The target was (4S)-4-hydroxy-5-phosphonooxypentane-2,3-dione isomerase from Alphaproteobacteria.

Target sequence: MLIQMVNIKVKEGHAAEFLEAFRINYEGTRSEPGNLRFDVLRDPQDENTFLIYEVFRSAEALEDHRRTEHYKECVRIIDPILAGPRTKVYYNAEMADFL

Starting minibinder sequence: GLPPQSPGQQRVVVDFLRAALRRAAREASPDGRRVSDAAVRQAVEDFFRDSLDPSEQLAIEAVARERLGTSDPVEFARVLAREQGIEVTN

Predicted complex (target, then binder):
Amino acid sequence: MLIQMVNIKVKEGHAAEFLEAFRINYEGTRSEPGNLRFDVLRDPQDENTFLIYEVFRSAEALEDHRRTEHYKECVRIIDPILAGPRTKVYYNAEMADFL
Amino acid sequence: GLPPQSPGQQRVVVDFLRAALRRAAREASPDGRRVSDAAVRQAVEDFFRDSLDPSEQLAIEAVARERLGTSDPVEFARVLAREQGIEVTN
Repeated sequence: MLIQMVNIKVKEGHAAEFLEAFRINYEGTRSEPGNLRFDVLRDPQDENTFLIYEVFRSAEALEDHRRTEHYKECVRIIDPILAGPRTKVYYNAEMADFL
Repeated sequence: GLPPQSPGQQRVVVDFLRAALRRAAREASPDGRRVSDAAVRQAVEDFFRDSLDPSEQLAIEAVARERLGTSDPVEFARVLAREQGIEVTN
């Protein structure tokens, strides 16, 4: 079980473009057998700041995800509109609905 | 959010590299127990290329330096493969 919180800030004026890229990635990711959760969340105080809440069955499942076309295409689209590098934090599940 | 670069966070990134090496070995041999040195090198290059998170490369290099006295991620990947019972061939 691998839990990843991805913090993303996009350049001003690019949030709609970001969300469209992530809609495609979301749909593809939710079809992966190793994905348990993929939530795209936006900061209510900053329209350009997002948190992606991701749960995969294993590190291998996350590695499989990084090799998909929908992941690679999303990354290619969002890279030029990032306001800074993505940051990631990992957690263990102690109590969660997907357990 | 808090900075993610703790030793615990670094170990999670090392687990990703282990998974990439298991995949490379499964692609290289029917039982997933052998992989060429060239395939290990390619797997490391692909892992860093696909990451888009420079902290993952820094985490791998930091752990390699601590364990082996060198920041060479390919040398570290060979060690990780062997620890998993994967034979690294020529």

All structures and binding effects described here were predicted by computation, not measured.

Round 1 changed Gln9 to Asn and Phe16 to Trp, both in the binder's first helix. In this binder, the pair did not appreciably alter predicted binding. The shorter Asn still lay against target Tyr90 but lost the hydrogen bond to its backbone. Trp kept Phe's contacts with target Ala59 and Leu62, and traded Leu2 and Tyr90 for packing on Arg66 and a hydrogen bond to Glu63. Gains and losses may have cancelled, and the starting design remained the incumbent, the best design so far.

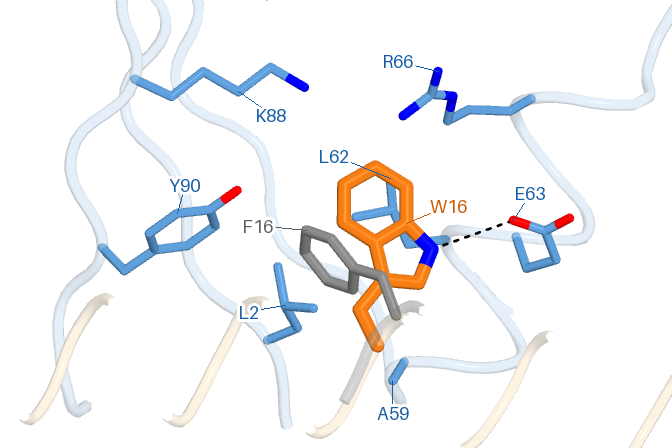
Phe16 to Trp, with the old side chain in gray, the new one in orange, and target residues including Leu62, Glu63, Arg66 and Tyr90 in blue. Here and below, any dashes link polar atoms that lie close in one sampled model; some don't hold up in repeat predictions, and the text doesn't count them.

Round 2 combined Gln9 to Asp with Glu56 to Met, and this binder was predicted to hold the target more loosely. Glu56, in the binder's third helix, had formed salt bridges with target Arg66 and Lys88 and a hydrogen bond to Tyr90. Uncharged Met cannot form such bridges, which may explain the loss, but the variant could not be placed reliably on the target and neither mutation was tested alone. Both were dropped.

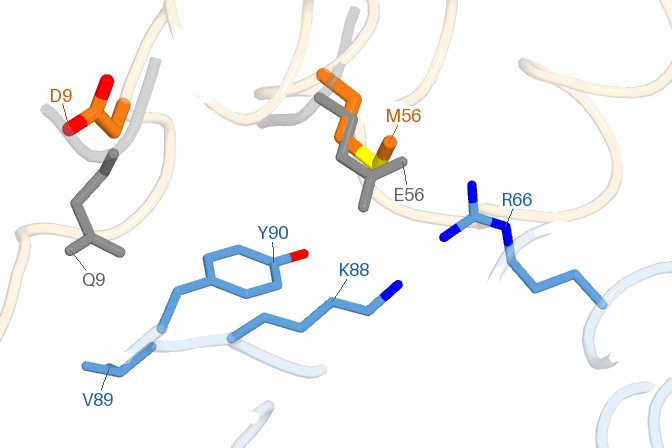
Glu56 to Met and Gln9 to Asp, with target Arg66, Lys88, Val89 and Tyr90.

In round 3, the bottom line on Phe16 to Leu was improved predicted binding. Leu touched the same target residues as Phe: Leu2 and Tyr90 on strands, and Ala59 and Leu62 on a helix. A smaller aliphatic side chain may fit this hydrophobic patch more comfortably than a rigid ring. Elsewhere, binder Ser51 gained a backbone hydrogen bond to target Lys88, while binder Arg23 lost its salt bridge to target Glu63. Leu16 was carried forward.

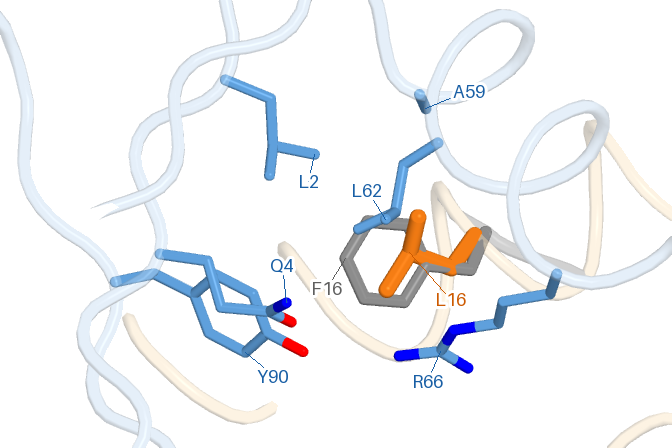
Phe16 to Leu, with target Leu2, Ala59, Leu62 and Tyr90.

In round 4, the binder bearing Gln9 to Met performed like the incumbent in the predictions. Met rested on target Tyr90 but had no amide to bond with its backbone. New salt bridges from binder Asp50 and Asp53 to target Lys72 and Lys88, respectively, may have offset this and other lost contacts. Gln9 stayed.

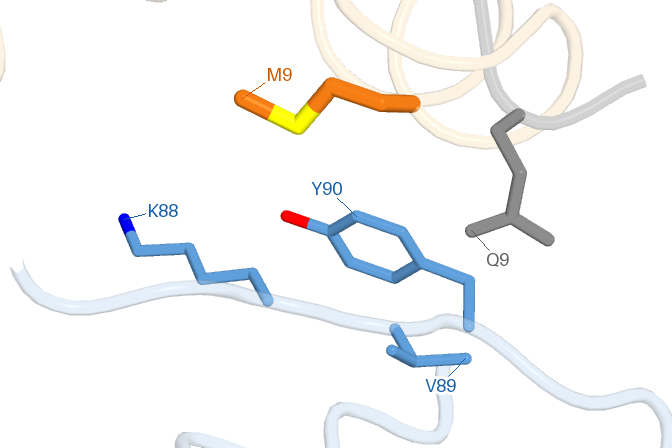
Gln9 to Met, beside target Lys88, Val89 and Tyr90.

In round 5, Asp15 to Asn was an affinity-neutral change for the modelled complex. Either residue at this first-helix position only grazed target Ala59, so removing the charge probably had little to act on. The mutation was not kept.

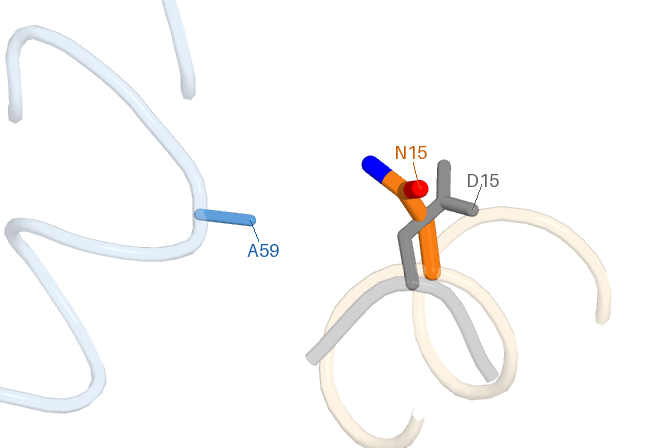
Asp15 to Asn, near target Ala59.

When round 6 introduced Ala20 to Ile and Asp50 to Asn, the predicted verdict for binding was no change. In the first helix, the bulkier Ile leaned on target Glu63 as Ala had. In the second, Asn50 preserved the hydrogen bond to target Tyr71, which came from the binder's backbone and so needed no particular side chain. The incumbent stood.

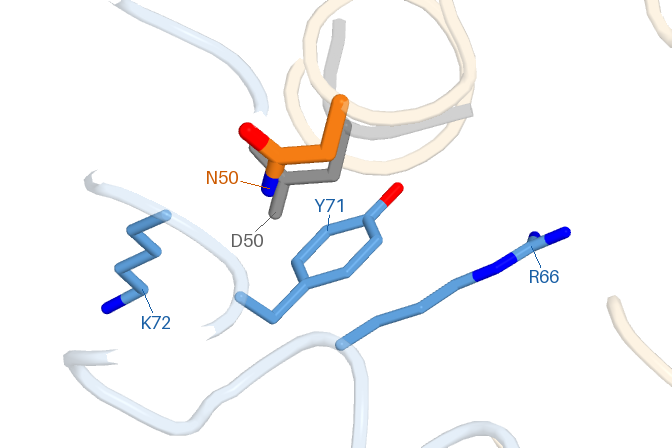
Asp50 to Asn, with target Arg66, Tyr71 and Lys72.

Round 7 changed Ser51 to Met in the binder's second helix, which left predicted binding about the same. Ser had made backbone hydrogen bonds to target Arg86 and Lys88, and its hydroxyl had also bonded to Lys88. Met only brushed those residues and Tyr71. The contacts did not explain why losing these bonds cost so little. Ser51 was retained.

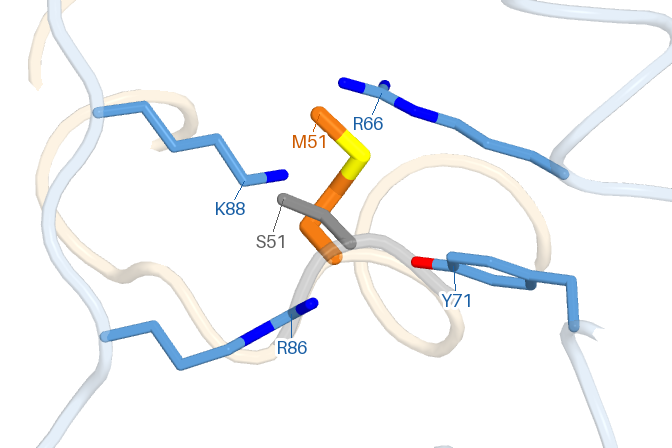
Ser51 to Met, with target Arg66, Tyr71, Arg86 and Lys88.

As for Leu16 to Val with Asp53 to Gln, in round 8, the variant was expected to bind much like the incumbent. The shorter Val kept target Leu62 and picked up Glu63, but no longer reached Leu2, Ala59 or Tyr90. Gln53, in a binder loop, added target Arg86 to the existing contact with Lys88, and binder Val12 now met target Leu2. These gains may have compensated for the smaller residue at position 16. Neither mutation was kept.

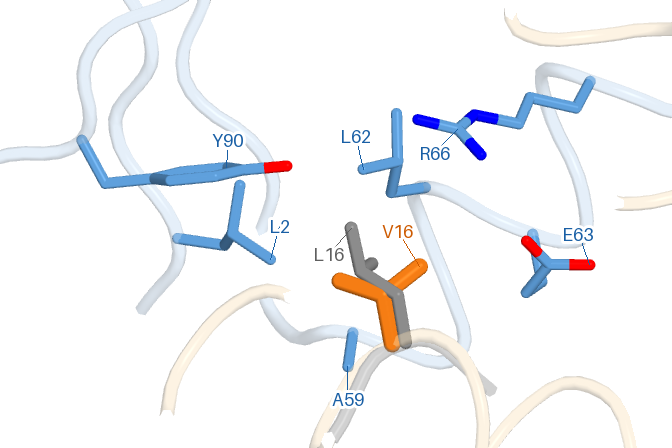
Leu16 to Val, with target Leu2, Ala59, Leu62, Glu63 and Tyr90.

The upshot of Asp50 to Glu, in round 9, was that computed binding was essentially unaffected. The longer acid formed a salt bridge with target Arg67 and lay against Lys72, while the backbone bond to Tyr71 persisted. A salt bridge often repays little more than the cost of stripping water from its charges, which may have been the case here. The incumbent was unchanged.

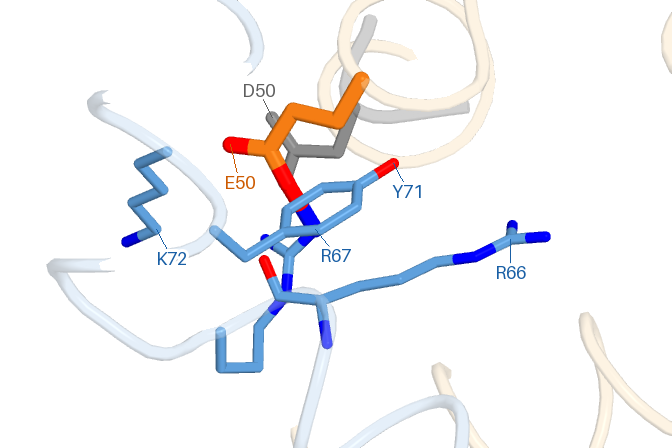
Asp50 to Glu, with target Arg66, Arg67, Tyr71 and Lys72.

In round 10, the binder bearing Pro54 to Tyr was predicted to match the incumbent. Pro, at the start of the third helix, had rested against target Pro85, whereas Tyr found no lasting partner. That contact therefore seemed to contribute little, although Pro54 stayed in the design.

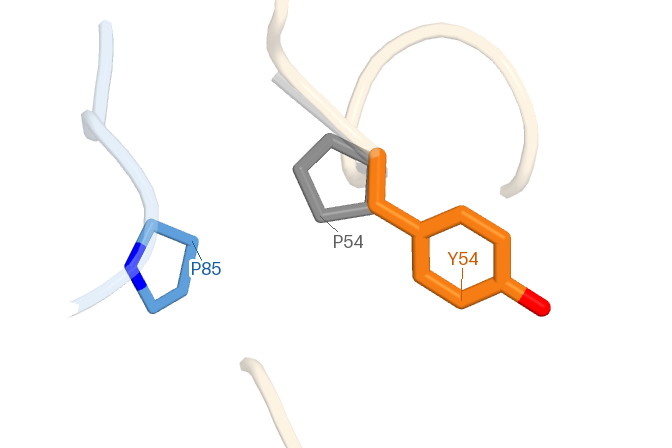
Pro54 to Tyr, near target Pro85.

For the modelled complex, Gln9 to Ile in round 11 was neutral for affinity. Like Asn and Met before it, Ile maintained contact with target Tyr90 without the hydrogen bond to its backbone. Together these variants suggested that the bond was dispensable while a side chain still covered the tyrosine. Ile was not adopted.

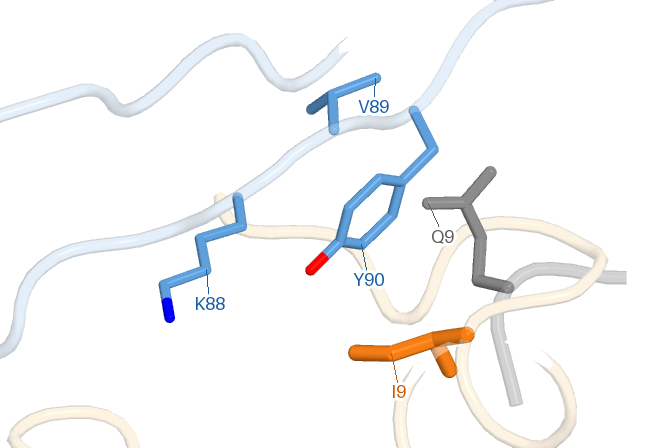
Gln9 to Ile, beside target Lys88, Val89 and Tyr90.

With Gln57 to Glu introduced in round 12, the computed verdict was no change in binding. This third-helix position made no persistent contact with the target before or after, so the added negative charge apparently had no partner there. Gln57 remained.

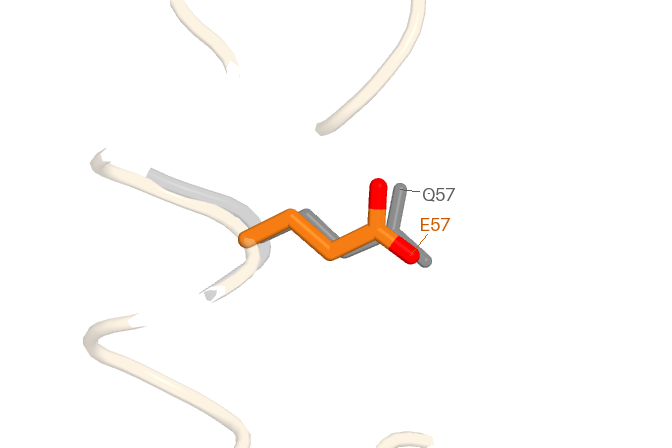
Gln57 to Glu, with no target residue close enough to be drawn.

Round 13 changed Asp50 to Tyr, and in this binder the mutation boosted predicted binding. Tyr kept the backbone hydrogen bond to target Tyr71 and added packing against Arg67 and Lys72. Arg and Lys carry their charges on long hydrocarbon stems, and covering those stems plausibly paid better than the charge pairing offered by Glu. The gain came despite losing the bond from binder Ser51 to target Arg86 and the salt bridge from binder Glu56 to target Lys88. Tyr50 joined Leu16 in the incumbent.

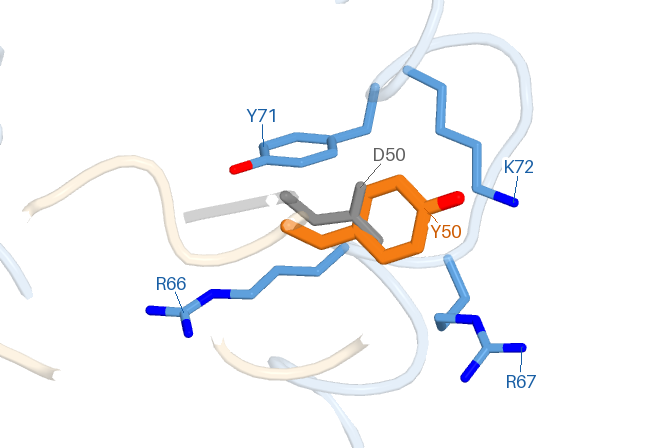
Asp50 to Tyr, with target Arg66, Arg67, Tyr71 and Lys72.

With Leu16 to Tyr, in round 14, the binder was predicted to hold the target far more loosely. Tyr touched the same hydrophobic residues as Leu and even added a hydrogen bond to target Gln4, but binder Ala20 and Phe47 both lost contact with target Glu63. Size alone seemed an incomplete explanation, since Trp had been tolerated in place of Phe in round 1. Burying a hydroxyl at the tip of a rigid ring may have been costly, or may have displaced the neighboring packing. Leu16 stayed.

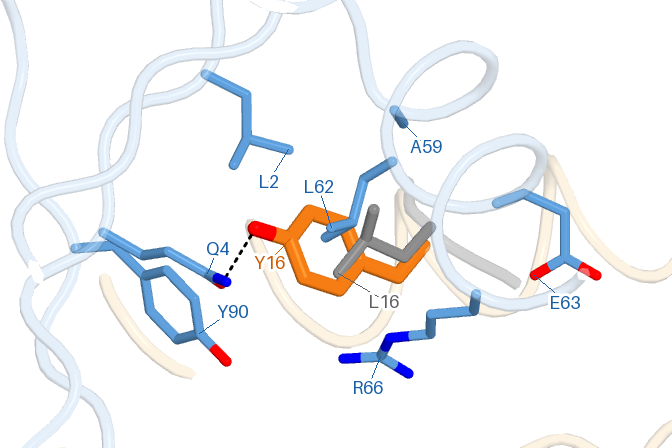
Leu16 to Tyr, with target Leu2, Gln4, Ala59, Leu62, Glu63 and Tyr90.

In round 15, the bottom line on binder Leu2 to His was no real effect on predicted binding. This loop residue near the start of the chain only skimmed target Thr87, and His made similarly faint contact with Thr87 and Pro85. The position seemed too peripheral for the added polarity to matter, and the mutation was set aside.

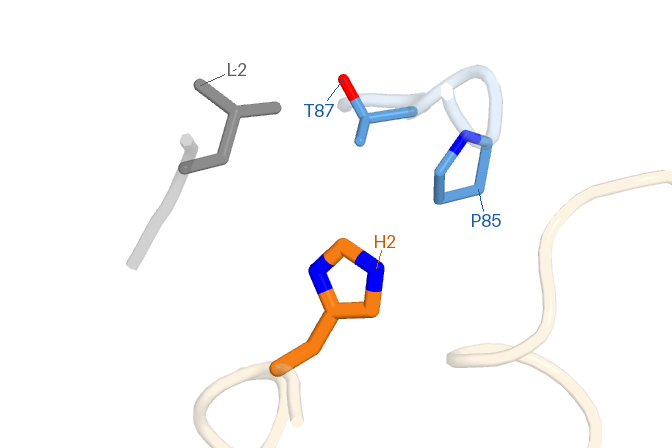
Binder Leu2 to His, with the old binder laid onto the new pose, near target Pro85 and Thr87.

In round 16, the binder bearing Leu2 to Ile and Val13 to Trp underperformed the incumbent in the predictions. Both mutations turned glancing contacts into closer packing, Ile on target Thr87 and Trp, in the first helix, on target Tyr90. However, binder Ala20 came away from target Glu63, and binder Ser51 lost its backbone bond to target Lys88. The large indole may have disturbed how the binder sat, but its effect could not be separated from that of Ile. Both were discarded.

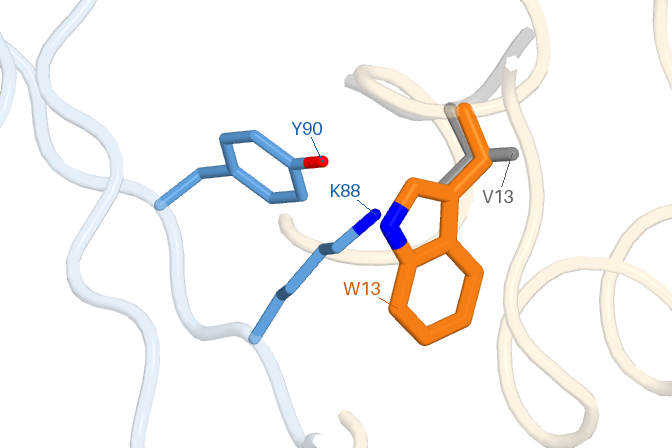
Val13 to Trp, beside target Lys88 and Tyr90.

Round 17 paired Tyr50 to Leu with Leu52 to Gly, and for the modelled complex this was a strongly affinity-enhancing change. Leu50 retained the backbone bond to target Tyr71 and nestled against Arg66 and Tyr71 as well as Arg67 and Lys72. In the binder's adjoining loop, Leu52 had lain on target Tyr71, Val75 and Arg86, whereas Gly hardly reached Pro85 and Arg86. Its neighbors gained, however: binder Ser51 recovered its backbone bond to target Arg86, and binder Asp53 settled against target Arg86 and Thr87. Gly, with no side chain and a wider range of backbone angles, may have let the loop fit more closely. Both mutations were carried forward.

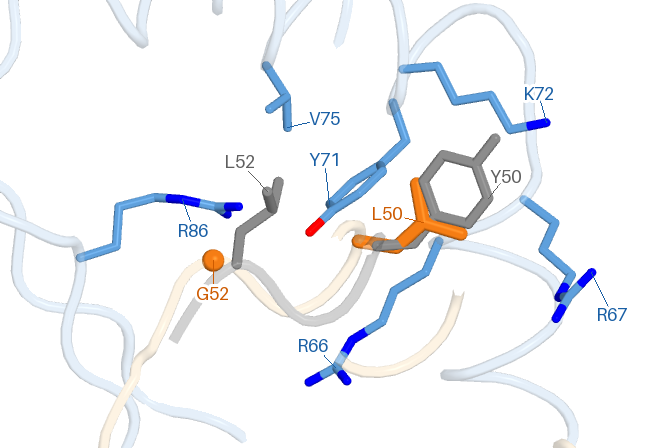
Tyr50 to Leu and Leu52 to Gly, with target Arg66, Arg67, Tyr71, Lys72, Val75 and Arg86.

When round 18 introduced Leu16 to Ala, the predicted verdict for binding was impairment. Leu had packed against target Ala59, Leu62 and Tyr90, while Ala made only slight contact with Ala59 and Glu63. A methyl group was probably too small to fill the hydrophobic patch, and Leu16 was retained.

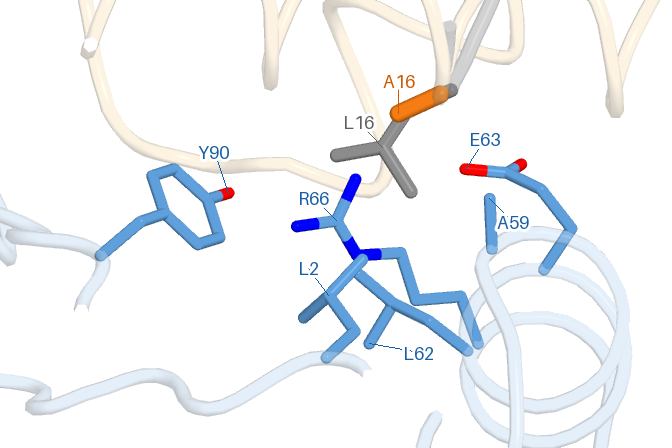
Leu16 to Ala, with target Ala59, Leu62, Glu63 and Tyr90.

Round 19 changed Leu50 to Tyr, which in this binder did not appreciably alter predicted binding. Tyr kept the backbone bond to target Tyr71 and the contact with Lys72, but gave up packing against Arg66, Arg67 and Tyr71. Because restoring Tyr cost so little with Gly52 present, the large gain in round 17 probably came mainly from Leu52 to Gly. The incumbent kept Leu50.

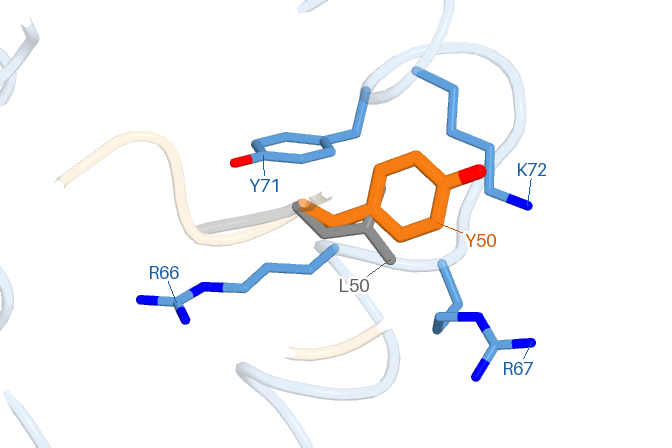
Leu50 to Tyr, with target Arg66, Arg67, Tyr71 and Lys72.

The best design overall came from round 17 and differed from the start by Phe16 to Leu, Asp50 to Leu and Leu52 to Gly. It was predicted to bind far better than the starting design, with a confidently modelled interface.

Final sequence: GLPPQSPGQQRVVVDLLRAALRRAAREASPDGRRVSDAAVRQAVEDFFRLSGDPSEQLAIEAVARERLGTSDPVEFARVLAREQGIEVTN

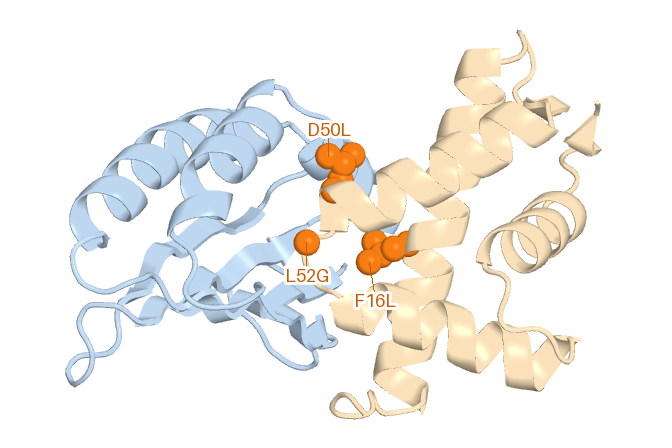
The whole final complex, with the target in pale blue, the binder in pale orange and the side chains that differ from the start as orange spheres.

Against this target, the predictions favored a medium-sized aliphatic residue at binder position 16, facing target Ala59, Leu62 and Tyr90. Leu improved on Phe, and Val was tolerated alongside another mutation. At binder position 50 they favored Leu or Tyr, which offered nonpolar surface to the target helix around Arg67 and Lys72, whereas Glu brought no benefit despite its salt bridge. At binder position 52 they favored Gly, apparently because it helped the loop lie along target Arg86 to Lys88.

Around these positions, binder Gln9 and Val12 covered target Tyr90, and binder Ala19, Ala20 and Phe47 met target Glu63. Charges were paired as well: binder Arg23 with target Asp64, binder Arg26 with target Glu60, and binder Glu56 with target Arg66, although none of these bridges was tested in isolation. Single mutations at binder positions 2, 9, 15, 51, 54 and 57 made little predicted difference.

The predictions argued most strongly against Tyr at binder position 16, and also against Ala there, against Asp9 combined with Met56, and against Ile2 combined with Trp13. Added contacts did not reliably help. The favored binder filled the hydrophobic patch with a side chain of moderate size, covered the stems of the target's basic residues, and kept bulk out of the loop at position 52.